The site on this lipoate–protein ligase from Chloroflexota poses a mixed chemical problem. Small hydrophobic side chains on its helices lie among acidic groups and a lysine, with a polar loop alongside. A binder has to cover the greasy part while accommodating the charges and hydrogen-bonding groups around it.

The target sequence is: MKTATLTRKIPGGKLVRLDLTYSDHIESAKITGDFFLHPEDTLEALVAVIQGTALPINPTALTAKLEQVLADNNAQLIGASPADLVAILQEALT

The starting binder, a 114-residue nanobody, is: QVQLVESGGGLVQAEGSLRLSCLVSGDIEEGYILGWYRQAPGKQREFVARIFSTDRTEYADSVRGRFTISKDNSKKTLYLQMGSLQPEDTAVYYCRLVSYRIYWGQGTQVTVSS

Folding the sequences together gives this model.
């Protein structure tokens, strides 16, 4: 079981922090930062989809899943994008 | 289209046990969180326990050691085994699924008498 913590400022956006535990899958994930997300419960859905993802991640597929989460919840995410989150995830996992 | 149907609630004496079930119907994606929440009269709904698709579990401090969350993937059923029940456990218990969307069941009443 490995851990990773990574914080990145999104160009033109906000600060995002990821806290991960992982093995051959992402076992737990926590996303924090000063981005805007509404409804707030959408964050739990983003985390649910990230957790259990097998490594190595498929960045395109995971980005599409996170975009679907936002769509399904009529969510507004400002200051970071699904692609930004996945890029930080991939960096944290290398 | 996901539906959650709770069952197993009822009246039980203090120190007794009860098992709640939540039948999940519809298609569930691979990444999900299943959980139990409860709401007592005049109080906010509160977290009880959750189980992740990876089988990791989390419990509220007030129920740790007394309640056990589990799932049976073949039956698409979430369980809450409640032991050492006390009157303060009296509440409507709700099943919750988090996947791409957030789903709630309609709730089942648990009443613990002294």
């Amino acid at each position: 079981m490995k851990t990773a913590t990574l914080t990145r400022k999104i160009p033109g956006g906000k600060l995002v922090r990821l806290d991960l535990t992982y093995s051959d899958h992402i076992e737990s994930a926590k996303i924090t930062g000063d981005f805007f997300l509404h409804p707030e419960d959408t964050l739990e859905a983003l985390v649910a989809v990230i957790q259990g993802t097998a490594l190595p991640i498929n960045p395109t597929a995971l980005t599409a899943k996170l975009e679907q989460v936002l769509a399904d919840n009529n969510a507004q995410l400002i200051g970071a994008s699904p692609a930004d989150l996945v890029a930080i995830l991939q960096e944290a996992l290398t | 289209q996901v539906q959650l149907v709770e069952s197993g609630g009822g009246l039980v004496q203090a120190e007794g046990s009860l098992r709640l079930s939540c039948l999940v119907s519809g298609d569930i994606e691979e990444g999900y969180i299943l959980g139990w929440y409860r709401q007592a009269p005049g109080k906010q709904r509160e977290f009880v326990a959750r189980i992740f698709s990876t089988d990791r579990t989390e419990y509220a401090d007030s129920v740790r050691g007394r309640f056990t969350i589990s799932k049976d993937n073949s039956k698409k059923t979430l369980y809450l085994q409640m032991g050492s029940l006390q009157p303060e456990d009296t509440a409507v218990y709700y099943c919750r699924l988090v996947s791409y969307r957030i789903y709630w069941g309609q709730g089942t009443q648990v009443t613990v008498s002294s």

Residues are numbered sequentially along each chain, not by an antibody scheme. All structures and outcomes here are computed, so each verdict comes from a prediction and none from an assay.

At the start, the binder's CDR3 loop makes most of the contacts. Its Arg96 pairs with the target's Asp41 and Glu44, Val98 rests on Glu44 and Ala45, and Tyr100 lies against Val49, Lys65, Gln68 and Val69. Each variant adds binder mutations to the working design, the best one so far, and is compared with it.

Arg101Glu, in CDR3, is predicted to reduce target engagement. The arginine forms a salt bridge with the target's Asp72 and hydrogen bonds to its backbone. Glutamate still touches Asp72 but loses those interactions and puts one negative charge beside another, which probably explains the drop. Arginine stays.

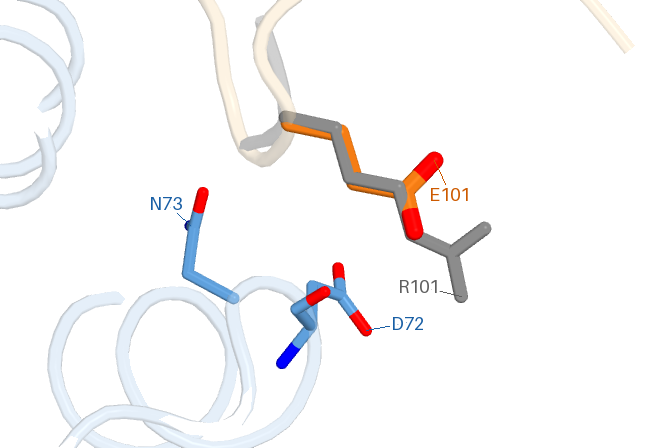
Arg101Glu beside the target's Asp72 and Asn73, with the old side chain in gray, the new one in orange and target residues in blue. Throughout, dashed lines are the polar contacts of just the one model drawn; the discussion ignores those that don't recur across predictions.

With Gly31Asn, in CDR1, modelled engagement likely intensifies. Glycine only grazes the target's Ala48 and Gln51, whereas asparagine hydrogen bonds to the backbone of Val49 and Gln51 and rests against Gly52. Its amide seems well suited to the backbone groups available where a helix gives way to a loop. This variant becomes the working design.

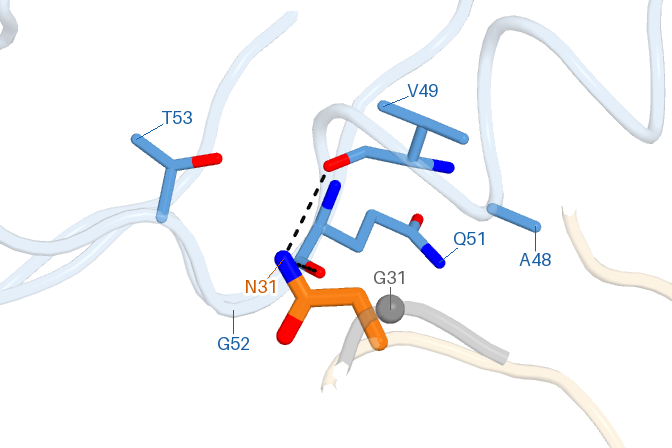
Gly31Asn with the target's Ala48, Val49, Gln51, Gly52 and Thr53.

If Asn31Ser and Arg101Phe are made together, the binder is expected to bind far worse. No reliable pose emerges, so there are no new contacts to read. Serine may be too short to replace the amide, and phenylalanine offers no charge to the target's Asp72, but their effects cannot be separated.

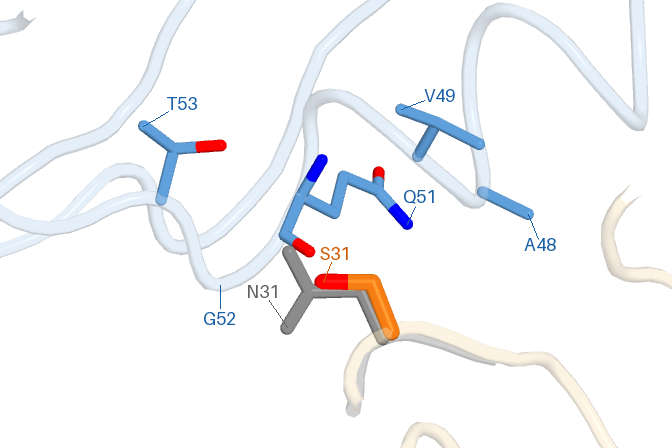
Asn31Ser, laid onto the earlier design's pose, near the target's Ala48, Val49, Gln51, Gly52 and Thr53.

My guess from the prediction is that Asn31Val with Ser53Gly, in CDR2, greatly weakens binding. Valine has no side-chain hydrogen-bonding group and keeps no stable hold on the target, while position 53 makes no lasting contact either way. The binder's Tyr32 now meets the target's Ala48 and Val49, and its Phe52 and Arg56 let go of Gln51, suggesting that the binder has shifted.

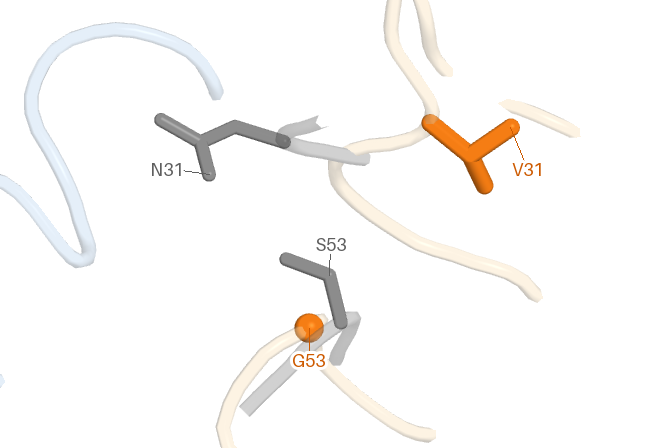
Asn31Val and Ser53Gly, with the old binder laid onto the new pose and no target residue near enough to draw.

Ser99Met with Tyr100Gln, both in CDR3, is a large predicted loss for binding. Methionine, like serine, only brushes the target. Glutamine keeps the backbone hydrogen bond to the target's Asn73 and still touches Val69, but gives up the ring's contacts with Val49, Lys65 and Gln68. That lost packing is a plausible cause, though methionine may contribute.

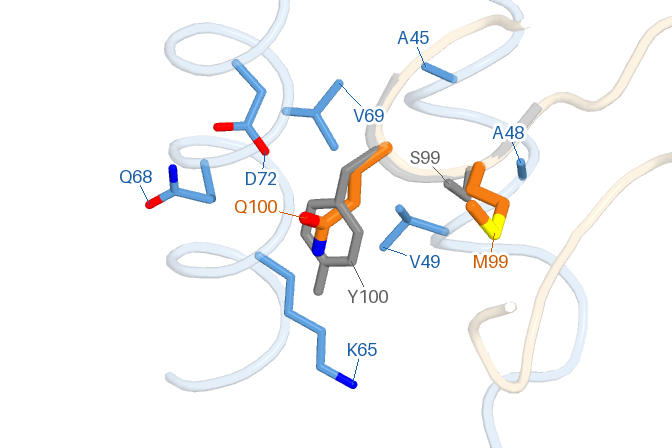
Tyr100Gln and Ser99Met with the target's Ala45, Ala48, Val49, Lys65, Gln68, Val69 and Asp72.

The computed effect of Asn31Thr is a sharp reduction in engagement. Threonine trades asparagine's backbone hydrogen bond to the target's Gln51 for one to Ala48, keeps that to Val49, and lies against Val49, Gln51 and Gly52. These contacts do not explain so large a fall. Because the mutation comes alone, it does show that another small polar residue need not substitute for asparagine.

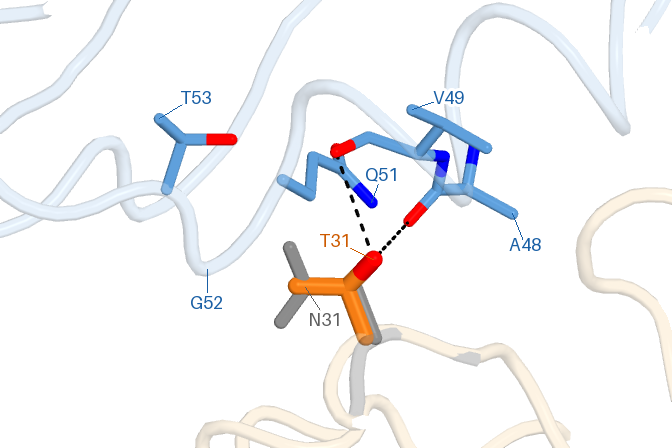
Asn31Thr among the target's Ala48, Val49, Gln51, Gly52 and Thr53.

For the variant combining Thr54Lys, in CDR2, with Tyr100Trp, predicted engagement fades badly. Thr54 only skims the target's His25, Glu27 and Gly52, while Tyr100 is closely packed. Both replacements add bulk, but the complex has no dependable pose to show whether either gets in the way.

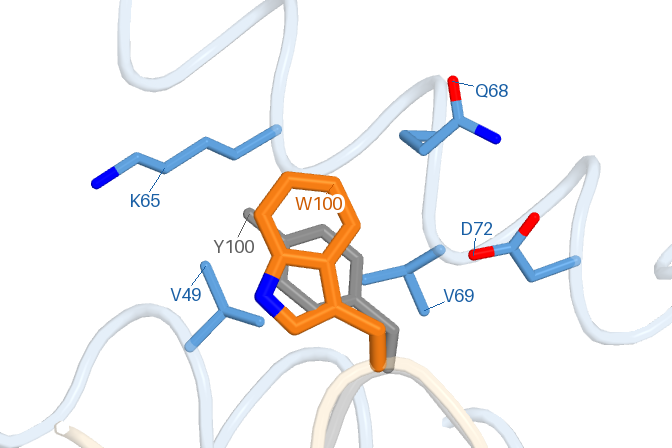
Tyr100Trp near the target's Val49, Lys65, Gln68, Val69 and Asp72.

If Tyr100Trp is paired with Arg101His instead, the binder is again expected to bind far worse. Tryptophan touches the target's Gln68 and Val69 but misses Val49 and Lys65, so a bigger ring apparently fits less well. Histidine stays against Asp72 and hydrogen bonds to its backbone. Elsewhere, the binder's Glu29 gains a salt bridge with Lys65, and Asn31 loses its bond to the Gln51 backbone.

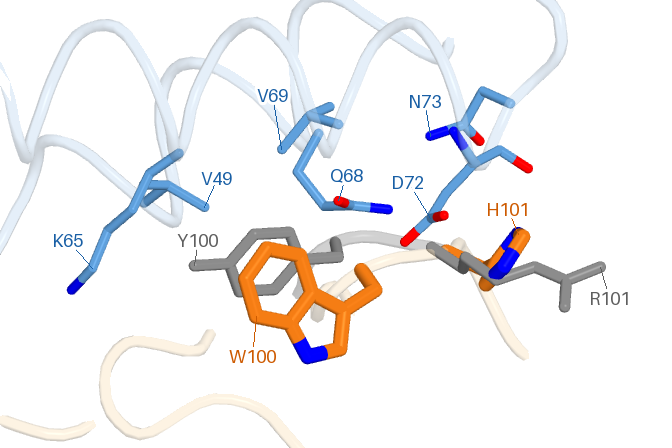
Tyr100Trp and Arg101His with the target's Val49, Lys65, Gln68, Val69, Asp72 and Asn73.

Going by the model, Asn31Glu with Ile102Gly, in CDR3, weakens binding severely. Glutamate forms a salt bridge with the target's Lys65 but abandons the backbone of Val49 and Gln51, to which its carboxylate cannot donate hydrogen bonds. Glycine removes the side chain that leaned on Asp41. The new ion pair does not appear to make up for these combined losses.

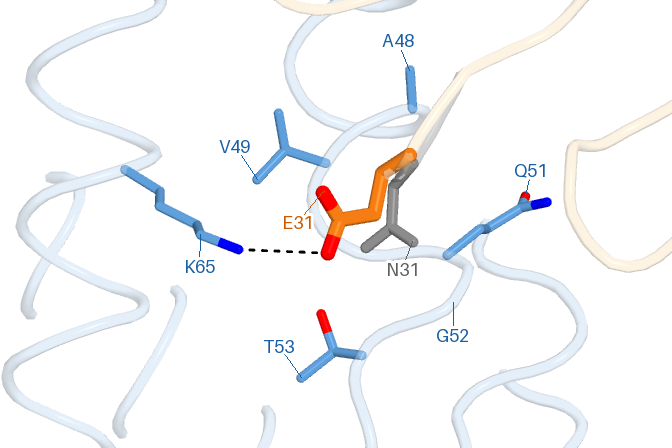
Asn31Glu with the target's Ala48, Val49, Gln51, Gly52, Thr53 and Lys65.

Thr54Val with Tyr100Pro is a heavy loss for predicted binding, and leaves no trustworthy pose. Valine roughly preserves threonine's shape at the edge of the interface. Proline seems the likelier culprit, since it removes the aromatic ring, constrains CDR3 and lacks the backbone NH that could bond to the target's Asn73.

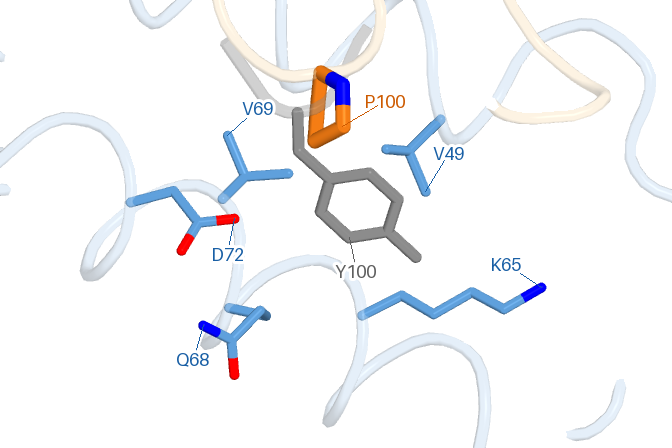
Tyr100Pro near the target's Val49, Lys65, Gln68, Val69 and Asp72.

Ser53Thr with Ile102Leu gives modelled engagement comparable to the working design's. Position 53 still has no regular contact, and leucine covers the target's Asp41, as isoleucine does, while also reaching Glu44. The binder's Arg101 regains its salt bridge with Asp72, but Arg56 loses Ser28 and Gln51. These conservative swaps seem tolerated, though they are not kept.

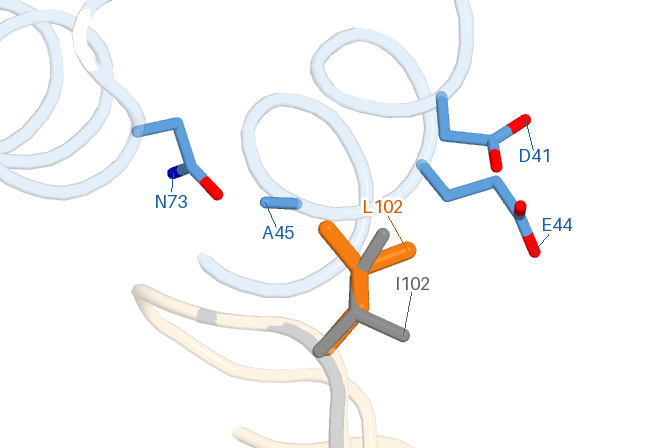
Ile102Leu with the target's Asp41, Glu44, Ala45 and Asn73.

With Phe52Trp, in CDR2, and Ser99Asp, engagement is predicted to fall steeply. Phe52 rests on the target's Gln51, and Ser99 sits lightly by Ala45, Ala48 and Val49. A carboxylate could be costly beside those nonpolar residues, but the variant has no convincing pose, and this pair alone cannot tell us which mutation is responsible.

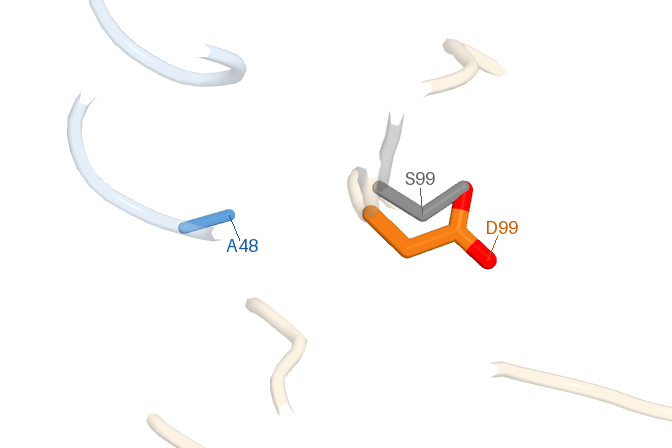
Ser99Asp near the target's Ala48.

If Tyr100His is made alone, the binder is expected to bind worse. Histidine keeps the backbone hydrogen bond to the target's Asn73 but lies against Asp72, leaving Val49, Lys65, Gln68 and Val69. The smaller, more polar ring seems unable to cover the patch that tyrosine fills, and the backbone bond does not suffice. The working design still carries only Gly31Asn.

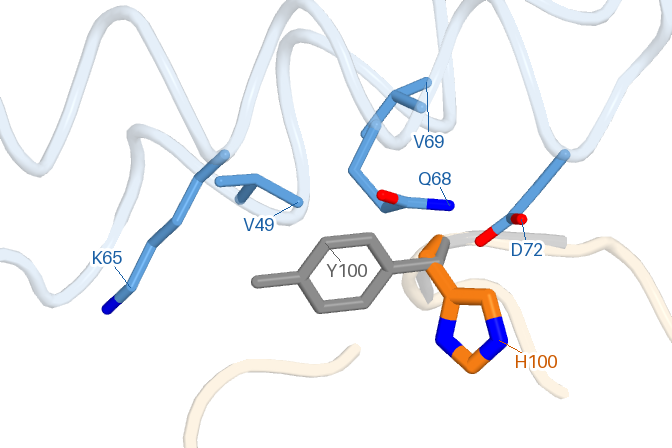
Tyr100His with the target's Val49, Lys65, Gln68, Val69 and Asp72.

My reading of the prediction is that Glu29Gly, in CDR1, with Arg101Lys strengthens binding. Position 29 has no persistent contact before or after, and lysine keeps a positive charge against the target's Asp72. The new contacts appear elsewhere: the binder's Glu30 forms a salt bridge with Lys65 and Asn31 hydrogen bonds to Thr53, while Arg56 releases Ser28 and Gln51. Glycine may let CDR1 settle differently, although neither mutation is tested alone. Both enter the working design.

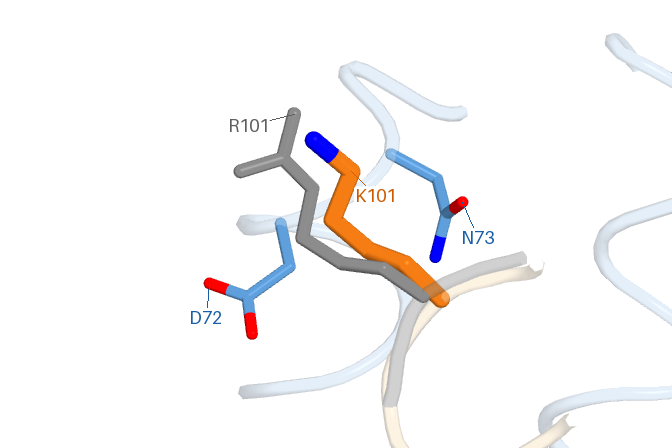
Arg101Lys beside the target's Asp72 and Asn73.

Phe52Leu is binding-neutral in the model. In the current working design phenylalanine only just reaches the target's Gln51, and leucine sits more closely against it without a clear benefit. An aromatic ring thus seems optional here, and the mutation is not carried forward.

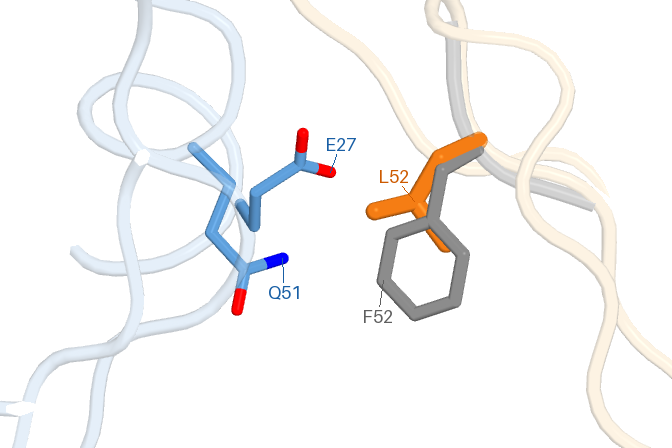
Phe52Leu with the target's Glu27 and Gln51.

Ile33Val, in CDR1, with Phe52Trp is predicted to improve target engagement. The shorter valine draws back from the target's Ala48, touching it and Gln51 only lightly, while tryptophan lays its broad ring against Gln51. Trimming one side chain may make room for the other, but the gain belongs to the pair. It also suggests that the earlier tryptophan variant suffered from Ser99Asp, or from its different surroundings. Both mutations are kept.

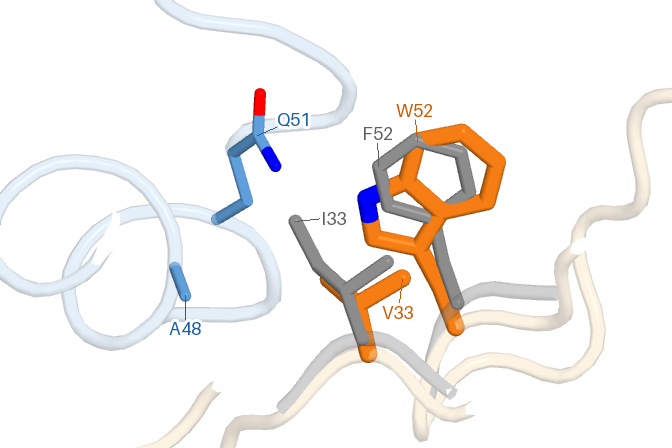
Ile33Val and Phe52Trp with the target's Ala48 and Gln51.

That variant is the best overall, carrying Glu29Gly, Gly31Asn, Ile33Val, Phe52Trp and Arg101Lys. It is predicted to bind far better than the starting nanobody, and its interface is modelled with confidence.

The final sequence is: QVQLVESGGGLVQAEGSLRLSCLVSGDIGENYVLGWYRQAPGKQREFVARIWSTDRTEYADSVRGRFTISKDNSKKTLYLQMGSLQPEDTAVYYCRLVSYKIYWGQGTQVTVSS

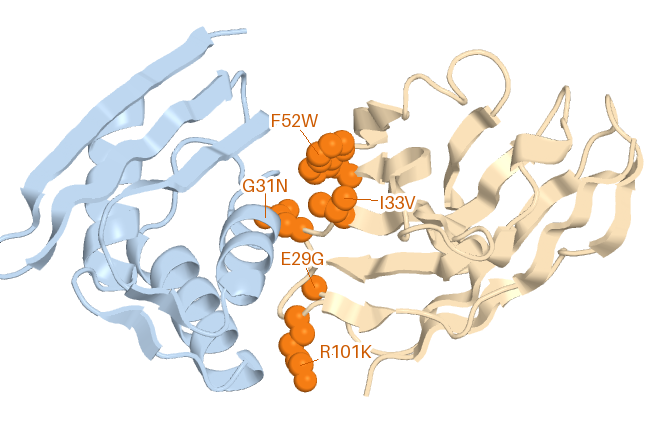
The whole final complex, with the target in pale blue, the binder in pale orange and side chains that differ from the start as orange spheres.

For this target, the predictions favor asparagine at binder position 31, hydrogen bonding where the helix meets the Gln51–Thr53 loop, and tyrosine at 100, spanning Val49, Lys65, Gln68 and Val69. Every variant that replaces either one fares worse, though most also carry a second mutation. Around these anchors, the best design matches charges: Glu30 meets the target's Lys65, Arg96 meets Glu44, and Lys101 lies on Asp72. Aliphatic side chains at 98 and 102 cover the helix bearing Asp41 and Glu44. Position 52 accepts several hydrophobic residues against Gln51, with tryptophan favored alongside valine at 33, and glycine at 29 is favored together with Lys101.

The clearest things to avoid are a negative charge at 101, threonine at 31 and histidine at 100. Paired mutations also argue, less firmly, against a bulkier ring or proline at 100, an acid at 99 and removing the side chain at 102.